Researcher: The target is a DUF3108 domain-containing protein from Pelagibius, possibly just one domain of it. The site is a set of strands and loops, rich in aromatic residues, and the binder is a 74-residue minibinder.

Target sequence: MTWENMDSGERVEGVVGRTSGRIVSWIWKGRSFSSWGHVCIDCVAAGIAPDGGVLGRLYPLEVGKAVTFSRNWGGQSWRDRISVAGVERIEVPAGTFDTYVLLRQSEQVDGDWRAEQRTWYAPELGWVVRFEGFNNRGTGERWQAVRFD

Starting binder: GEPRVELRVFFRHENASIEDGIPFNVTIKRSELAKLREIMRDVFRTFLNTLPLEGAVADVTILETGEKIRVPLQ

A model of the two together, with the target as the first chain:
């Protein structure tokens, strides 16, 4: 699966697989990764839902479902909210898909860092066709599916 | 094909212990070990972009050999 950075036009090979429960395999830029599903890419890493904890409450996906959780980073507390924010029929170069829009909002509790992630999950493919991440320091990435392999 | 290596990675803030790290399993080409910092930054920016890069560290274990590498990301 070829992905395109929507700002730079950079194209990379990314492939999505499903290995076990909600653990998902990725290939990104020729490198393989594992993540916790399509709702929180870094949540496997944080141990937030190793056994289907708080993130499991989003399943089955349904508009309006939301969860909150806290994390520690740099000696500070962080608050995150992940929600099934809506459904969208979107057009990307790879095709047109009916998607769930999964929104993650992250904030530093006693600071001013704010970040947001959005994923467009297409149930007919079993995977994401667009993802975006931004923070309030002007950093952001937007990627969309270009073609299937 | 080209030889590949499996990595167990913990992303953490430098002031935190490895046990508090965010684990990733990453498979790369063996030749890519020469640019491990670049790859770990790329993973962090792509998948952990809800967290600041300042003070971020990747603690990498090469599963084949047990070798451990600490990779500052900034």
């Amino acid at each position: 699966m070829t992905w395109e950075n929507m700002d730079s036009g950079e194209r990379v090979e990314g492939v999505v697989g499903r290995t076990s429960g909600r653990i998902v395999s990725w290939i990104w830029k020729g490198r393989s990764f594992s993540s916790w599903g399509h709702v929180c890419i870094d949540c496997v890493a944080a141990g937030i839902a190793p056994d289907g904890g708080v993130l499991g409450r989003l399943y089955p996906l349904e508009v309006g479902k939301a969860v909150t959780f806290s994390r520690n980073w740099g000696g500070q507390s962080w608050r995150d909210r992940i929600s099934v924010a809506g459904v969208e029929r979107i057009e990307v170069p790879a095709g047109t898909f009916d998607t769930y829009v999964l929104l993650r909002q992250s904030e530093q509790v006693d600071g001013d860092w704010r970040a947001e992630q959005r994923t467009w999950y297409a149930p007919e493919l079993g995977w994401v066709v667009r993802f975006e991440g931004f923070n309030n320091r002007g950093t952001g990435e937007r990627w969309q599916a270009v073609r299937f392999d | 094909g080209e030889p590949r290596v499996e990595l167990r990675v913990f992303f953490r803030h430098e002031n935190a212990s490895i046990e508090d790290g965010i684990p990733f399993n990453v498979t790369i080409k063996r030749s890519e070990l020469a640019k491990l910092r670049e790859i770990m930054r790329d993973v962090f920016r792509t998948f952990l972009n809800t967290l600041p890069l300042e003070g971020a560290v990747a603690d990498v274990t090469i599963l084949e050999t047990g070798e451990k590498i600490r990779v500052p990301l900034q």

How do they meet?

Modeller: The binder's second strand pairs with target S32 and S34, while its second helix and the following loop lie against the aromatic surface. Every structure and outcome here is a computed prediction, not a measurement.

Researcher: Take the starting binder as the parent sequence. With I to V at position 22 and F to Q at position 24, would binding suffer?

Modeller: No, it is predicted to hold steady, so the parent sequence stays. In the second strand, V22 gives up isoleucine's contacts with target A45 and W73, while Q24 settles against A45. Binder T50 also loses its hydrogen bond to target R71. These contacts seem dispensable, or perhaps Q24 compensates.

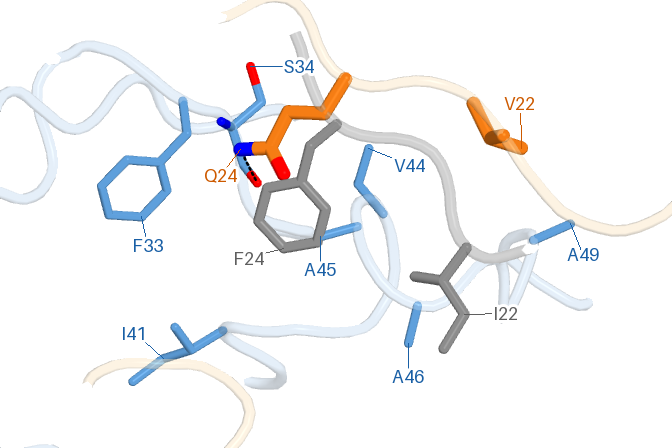
Binder F to Q at position 24 and I to V at position 22 near target F33, S34 and A45, with old side chains gray, new ones orange and target residues blue. Throughout, dashed lines are the polar contacts of just the one model drawn; some don't hold up in repeat predictions, and the text doesn't count them.

Researcher: Would H to L at position 13 with E to K at position 32 be an upgrade?

Modeller: No, a predicted downgrade, with no reliable placement on the target. Binder H13, in the first strand, rests against target W73 and G74, and E32, in the first helix, forms a salt bridge with target R31. Lysine would put like charges together, though losing the histidine ring may also matter.

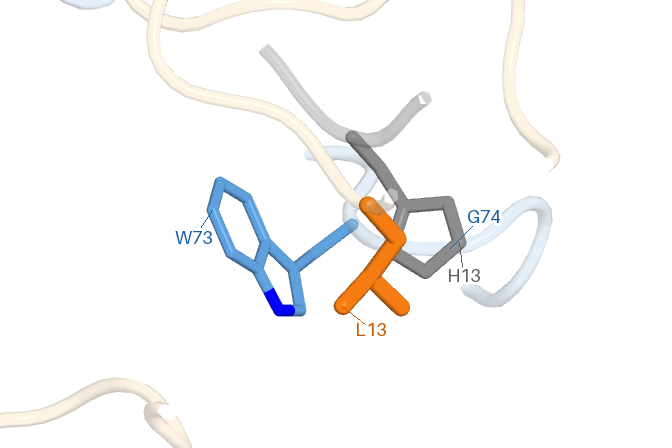
Binder H to L at position 13, beside target W73 and G74.

Researcher: Do N to T at position 25, L to H at position 51 and A to Q at position 56 make the association less stable?

Modeller: Yes, the modelled association weakens and its geometry becomes uncertain. Binder N25 pairs with target S34 through the backbone, as threonine could too, and A56 only grazes target W73. Loop residue L51 nestles among target R71, W73 and W78, where polar histidine may fit poorly, but this step cannot single it out.

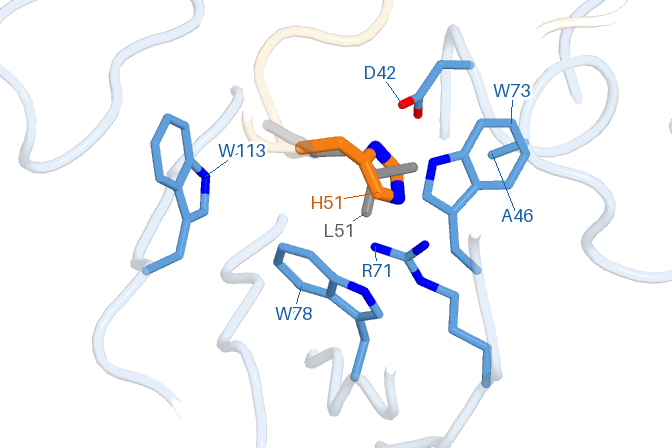
Binder L to H at position 51, among target R71, W73, W78 and W113.

Researcher: With E to W at position 32 and P to Y at position 52, would the binder lose grip?

Modeller: Yes, its predicted grip loosens, and no convincing complex emerges. Tryptophan cannot keep the salt bridge to target R31. Binder P52 fits against target W73, W78 and W113, and tyrosine is both bulkier and less constraining for the loop. Either change could be responsible.

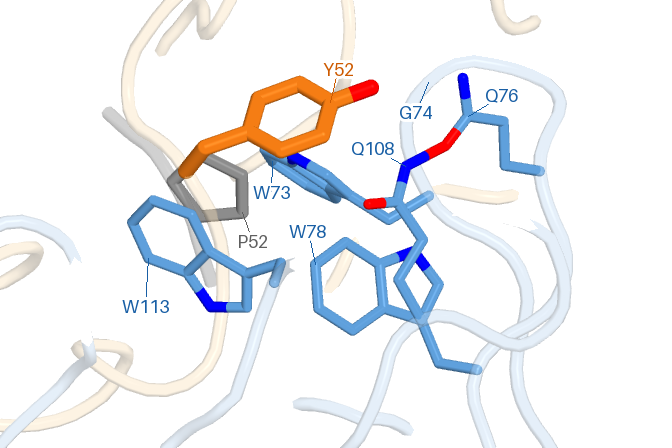
Binder P to Y at position 52, near target W73, W78 and W113.

Researcher: Is H to Y at position 13 with A to G at position 56 better, worse or the same?

Modeller: Worse in the prediction, leaving the binding mode unresolved. Tyrosine may be too large for histidine's place by target W73 and G74. Binder A56 hardly reaches the target, but glycine could loosen the third strand, where it sits.

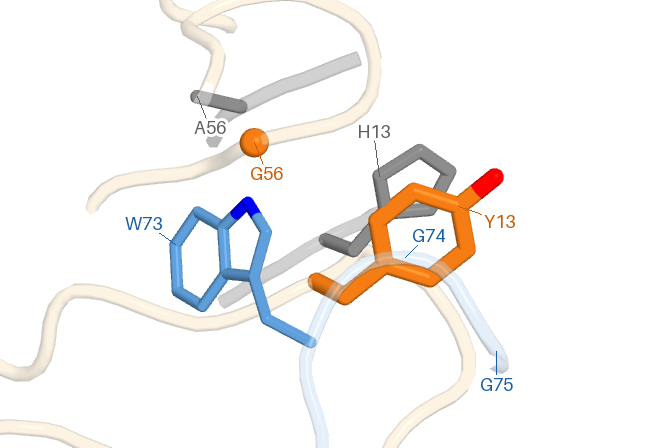
Binder H to Y at position 13 and A to G at position 56, near target W73, G74 and G75.

Researcher: With V to W at position 26, F to K at position 44 and F to D at position 47, would binding suffer?

Modeller: Yes, binding is expected to suffer, and the binder finds no clear position. Its V26 touches target F33, while on the second helix F44 meets target W73 and F47 lies among target W26, W28, F33 and I41. Burying charges there is probably costly, and tryptophan may crowd F33.

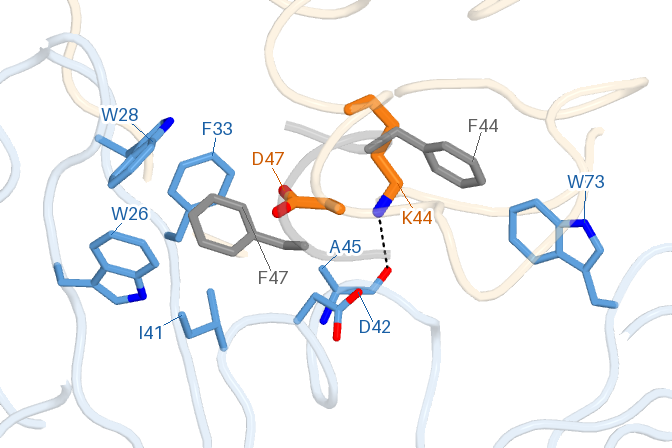
Binder F to D at position 47 and F to K at position 44, near target W26, W28, F33, I41 and W73.

Researcher: Suppose the next step is I to F at position 22 with I to V at position 39. Is that an upgrade?

Modeller: No, more of a wash in the model, and neither is kept. Binder F22 retains target W73 and trades A45 for V39. On the second helix, the smaller valine still reaches target R31. Binder R8 gains contact with target W36 as binder N49 loses G133, so the contacts seem merely to shuffle.

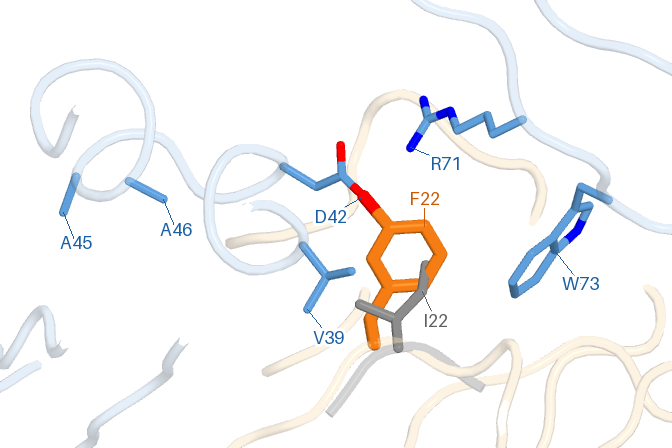
Binder I to F at position 22, near target V39, A45 and W73.

Researcher: Do R to Y at position 12 and I to V at position 22 make the association less stable?

Modeller: No, computed stability is about the same, and the parent sequence stands. Position 12, in the first strand, only brushes target W73 with either side chain. V22 again loses isoleucine's closer contacts without evident cost, suggesting that both positions are peripheral.

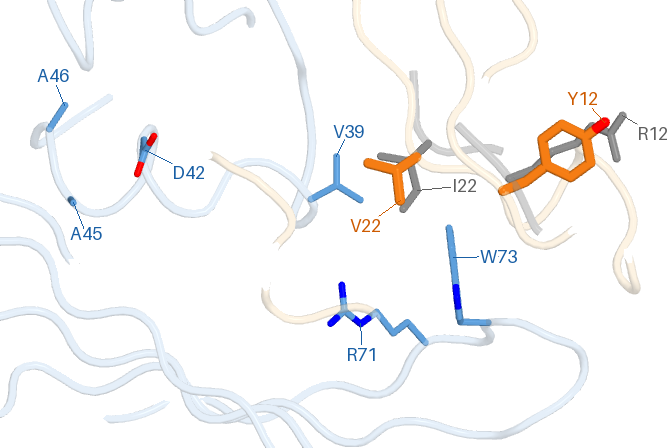
Binder I to V at position 22 and R to Y at position 12, near target A45 and W73.

Researcher: Would I to E at position 28 with D to T at position 42 loosen the grip?

Modeller: Yes, the modelled grip loosens, with no dependable docking. Binder I28, in the second strand, leans on target R31, and D42, in the second helix, forms salt bridges with target K29 and R31. Threonine removes that charge, and glutamate at 28 apparently cannot make up for it, or does harm itself.

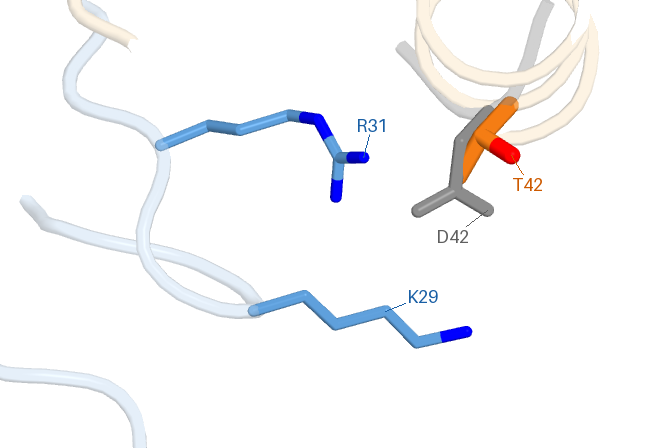
Binder D to T at position 42, beside target K29 and R31.

Researcher: How does R to K at position 12 with T to R at position 50 compare with the parent sequence?

Modeller: It is predicted to be better and becomes the parent sequence. K12 remains marginal. In the loop, R50 gives up threonine's hydrogen bond to target R71 but bonds to target Q117 and the V39 backbone, still lying along R104 and S106. Binder F47 gains target F131 and a backbone bond to Q117, while binder N49 swaps its Q117 bond for one to N135. Arginine's reach plausibly outweighs the nearby positive charges of target R71 and R104, although it is not tested alone.

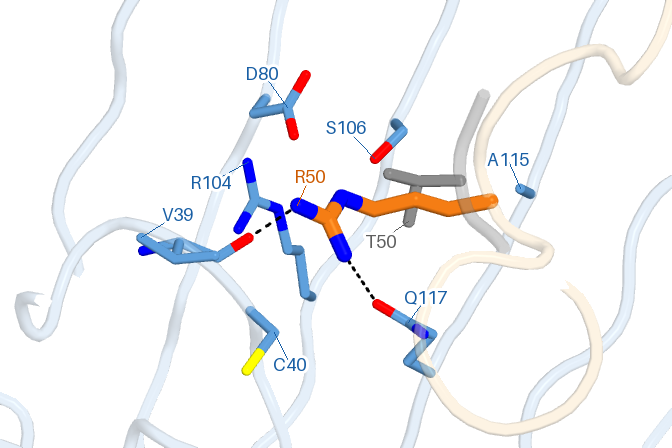
Binder T to R at position 50, among target V39, R104, S106 and Q117.

Researcher: With D to P at position 42, R to A at position 50 and P to N at position 52, would binding suffer?

Modeller: Yes, severely in the prediction, with no trustworthy arrangement left. Proline removes the salt bridge to target K29 and may distort the helix. Alanine cannot make arginine's side-chain hydrogen bonds, and asparagine puts a polar group against target W73, W78 and W113. All could contribute.

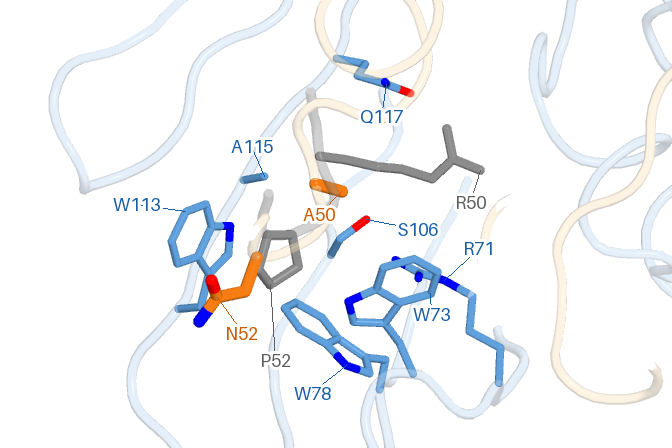
Binder R to A at position 50 and P to N at position 52, near target W73, W78, W113 and Q117.

Researcher: Would I to N at position 28 with F to M at position 47 be an upgrade?

Modeller: No, a large predicted downgrade. N28 nearly loses touch with target R31. M47 keeps target W26 and W28 but exchanges D42 and F131 for F33 and I41. The contacts alone hardly explain so large a drop. The site may prefer a rigid ring at 47, or the binder may need a nonpolar residue at 28.

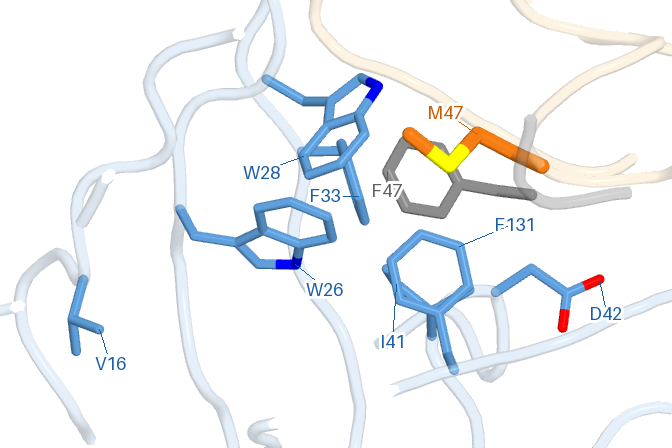
Binder F to M at position 47, among target W26, W28, F33 and F131.

Researcher: Do F to Y at position 44 and L to I at position 51 make the association less stable?

Modeller: No, it is computed to be more stable, and both replacements enter the parent sequence. Where phenylalanine lies against target W73, Y44 hydrogen-bonds to target N135, presumably through its hydroxyl. I51 keeps leucine's contact with W73, and binder T46 gains a hydrogen bond to target E141. The new polar contacts may explain the gain, but the credit cannot be divided.

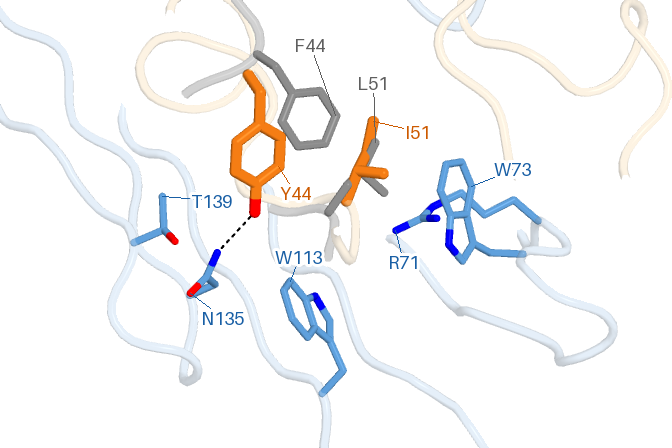
Binder L to I at position 51 and F to Y at position 44, near target W73 and N135.

Researcher: With I to L at position 22 and N to G at position 25, would the binder lose grip?

Modeller: Yes, a looser grip is predicted. Binder I22 now touches target V39, whereas leucine holds no consistent contact. G25 keeps the backbone pairing with target S34 but loses asparagine's contact with W36, and binder P23 loses its backbone bond to target S35. Flexible glycine may let the strand pairing fray.

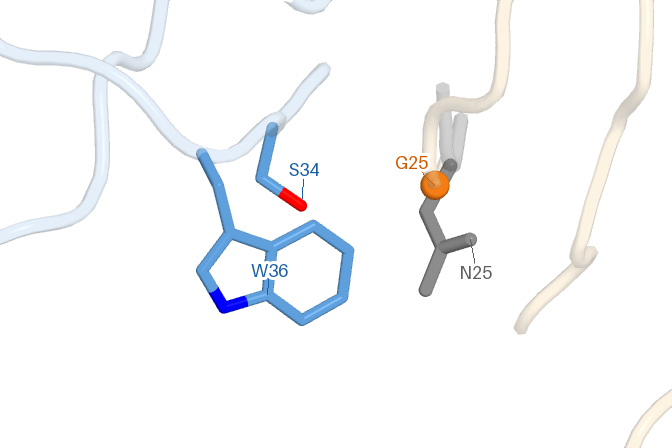
Binder N to G at position 25, beside target S34 and W36.

Researcher: Is I to L at position 22 with I to F at position 51 better, worse or the same?

Modeller: Worse, according to the model. L22 shifts from target V39 to W73, which F51 also touches. Binder F24 moves from target F33 to W26, and the bond from binder T46 to target E141 disappears. The larger ring may displace its neighbours, but L22 is shared with the previous step and remains a suspect.

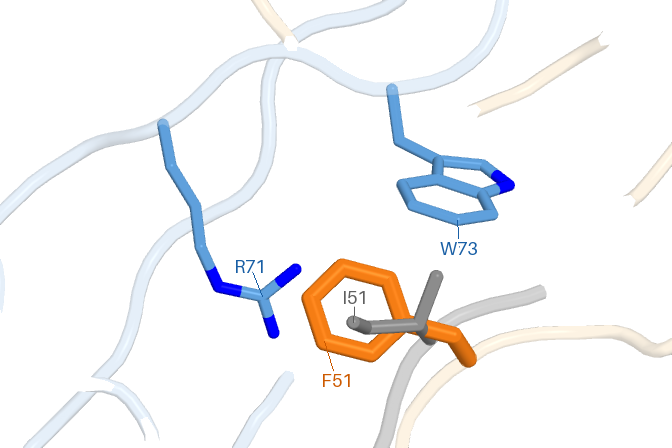
Binder I to F at position 51, beside target R71 and W73.

Researcher: Would binding suffer from P to L at position 23 with R to Y at position 45?

Modeller: Yes, predicted binding falls sharply, and the binder has no well-defined position. Its P23 rests on target W36 and bonds through the backbone to S35, so proline may hold the strand in shape. R45, on the second helix, lies against target T139 and forms a salt bridge with E141, which tyrosine cannot do.

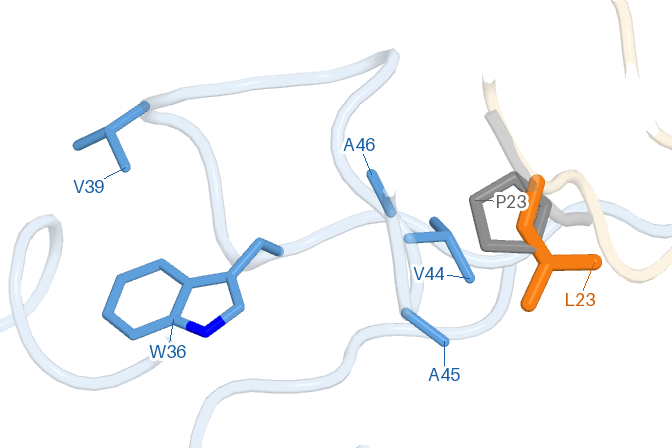
Binder P to L at position 23, near target W36, V39 and A45.

Researcher: Suppose we take M to F at position 40, R to K at position 45 and L to F at position 48. An upgrade?

Modeller: Yes, a predicted upgrade, and all are carried forward. Position 40, in the second helix, has no lasting target contact either way. K45 keeps target T139 but loses the salt bridge to E141, so that bridge appears dispensable. In the loop, L48 only skims target Q117, whereas F48 lies against target W26 and V39. This added nonpolar contact may drive the gain, even though binder R50 loses its backbone bond to target W113 and binder D42 comes near the like charge of target E141.

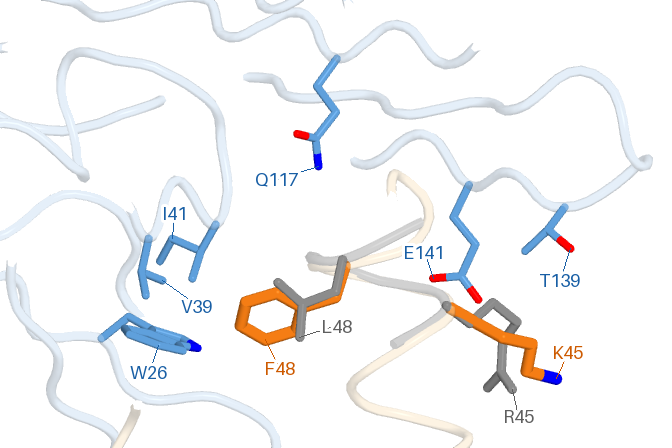
Binder R to K at position 45 and L to F at position 48, near target W26, V39, T139 and E141.

Researcher: Which design is best overall?

Modeller: This one, predicted with a confident interface to bind far better than the start. It carries K12, F40, Y44, K45, F48, R50 and I51: GEPRVELRVFFKHENASIEDGIPFNVTIKRSELAKLREIFRDVYKTFFNRIPLEGAVADVTILETGEKIRVPLQ

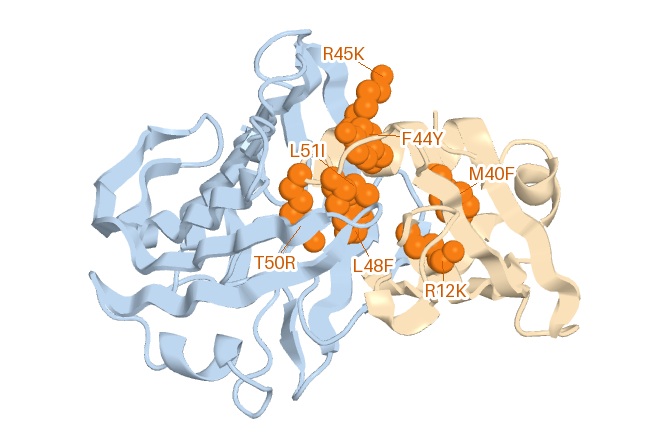
The whole final complex, with the target pale blue, the binder pale orange and side chains that differ from the start as orange spheres.

Researcher: So what does this target want from a binder?

Modeller: The predictions favor a strand that pairs with target S32 to S35 through binder positions 23, 25 and 27, keeping proline at 23 and a nonpolar I28. They favor aromatic rings at binder 47 and 48 against target W26 and its neighbours, with H13, an aliphatic residue at 51 and proline at 52 around target W73.

Around that core, they favor acidic residues at binder 32 and 42 facing target R31 and K29, T46 bonding to target E141, and arginine at 50 reaching target Q117. Tyrosine at 44 belongs to a favored pair, although its bond to target N135 is absent from the final model. Binder position 12 looks tolerant, and 22 accepts valine or phenylalanine in the starting design.

The predictions argue against charges in the aromatic patch, glycine in the strands, bulkier residues at 51 or 52, and removal of those acids. Because the replacements always come in groups, each single-position preference remains an inference.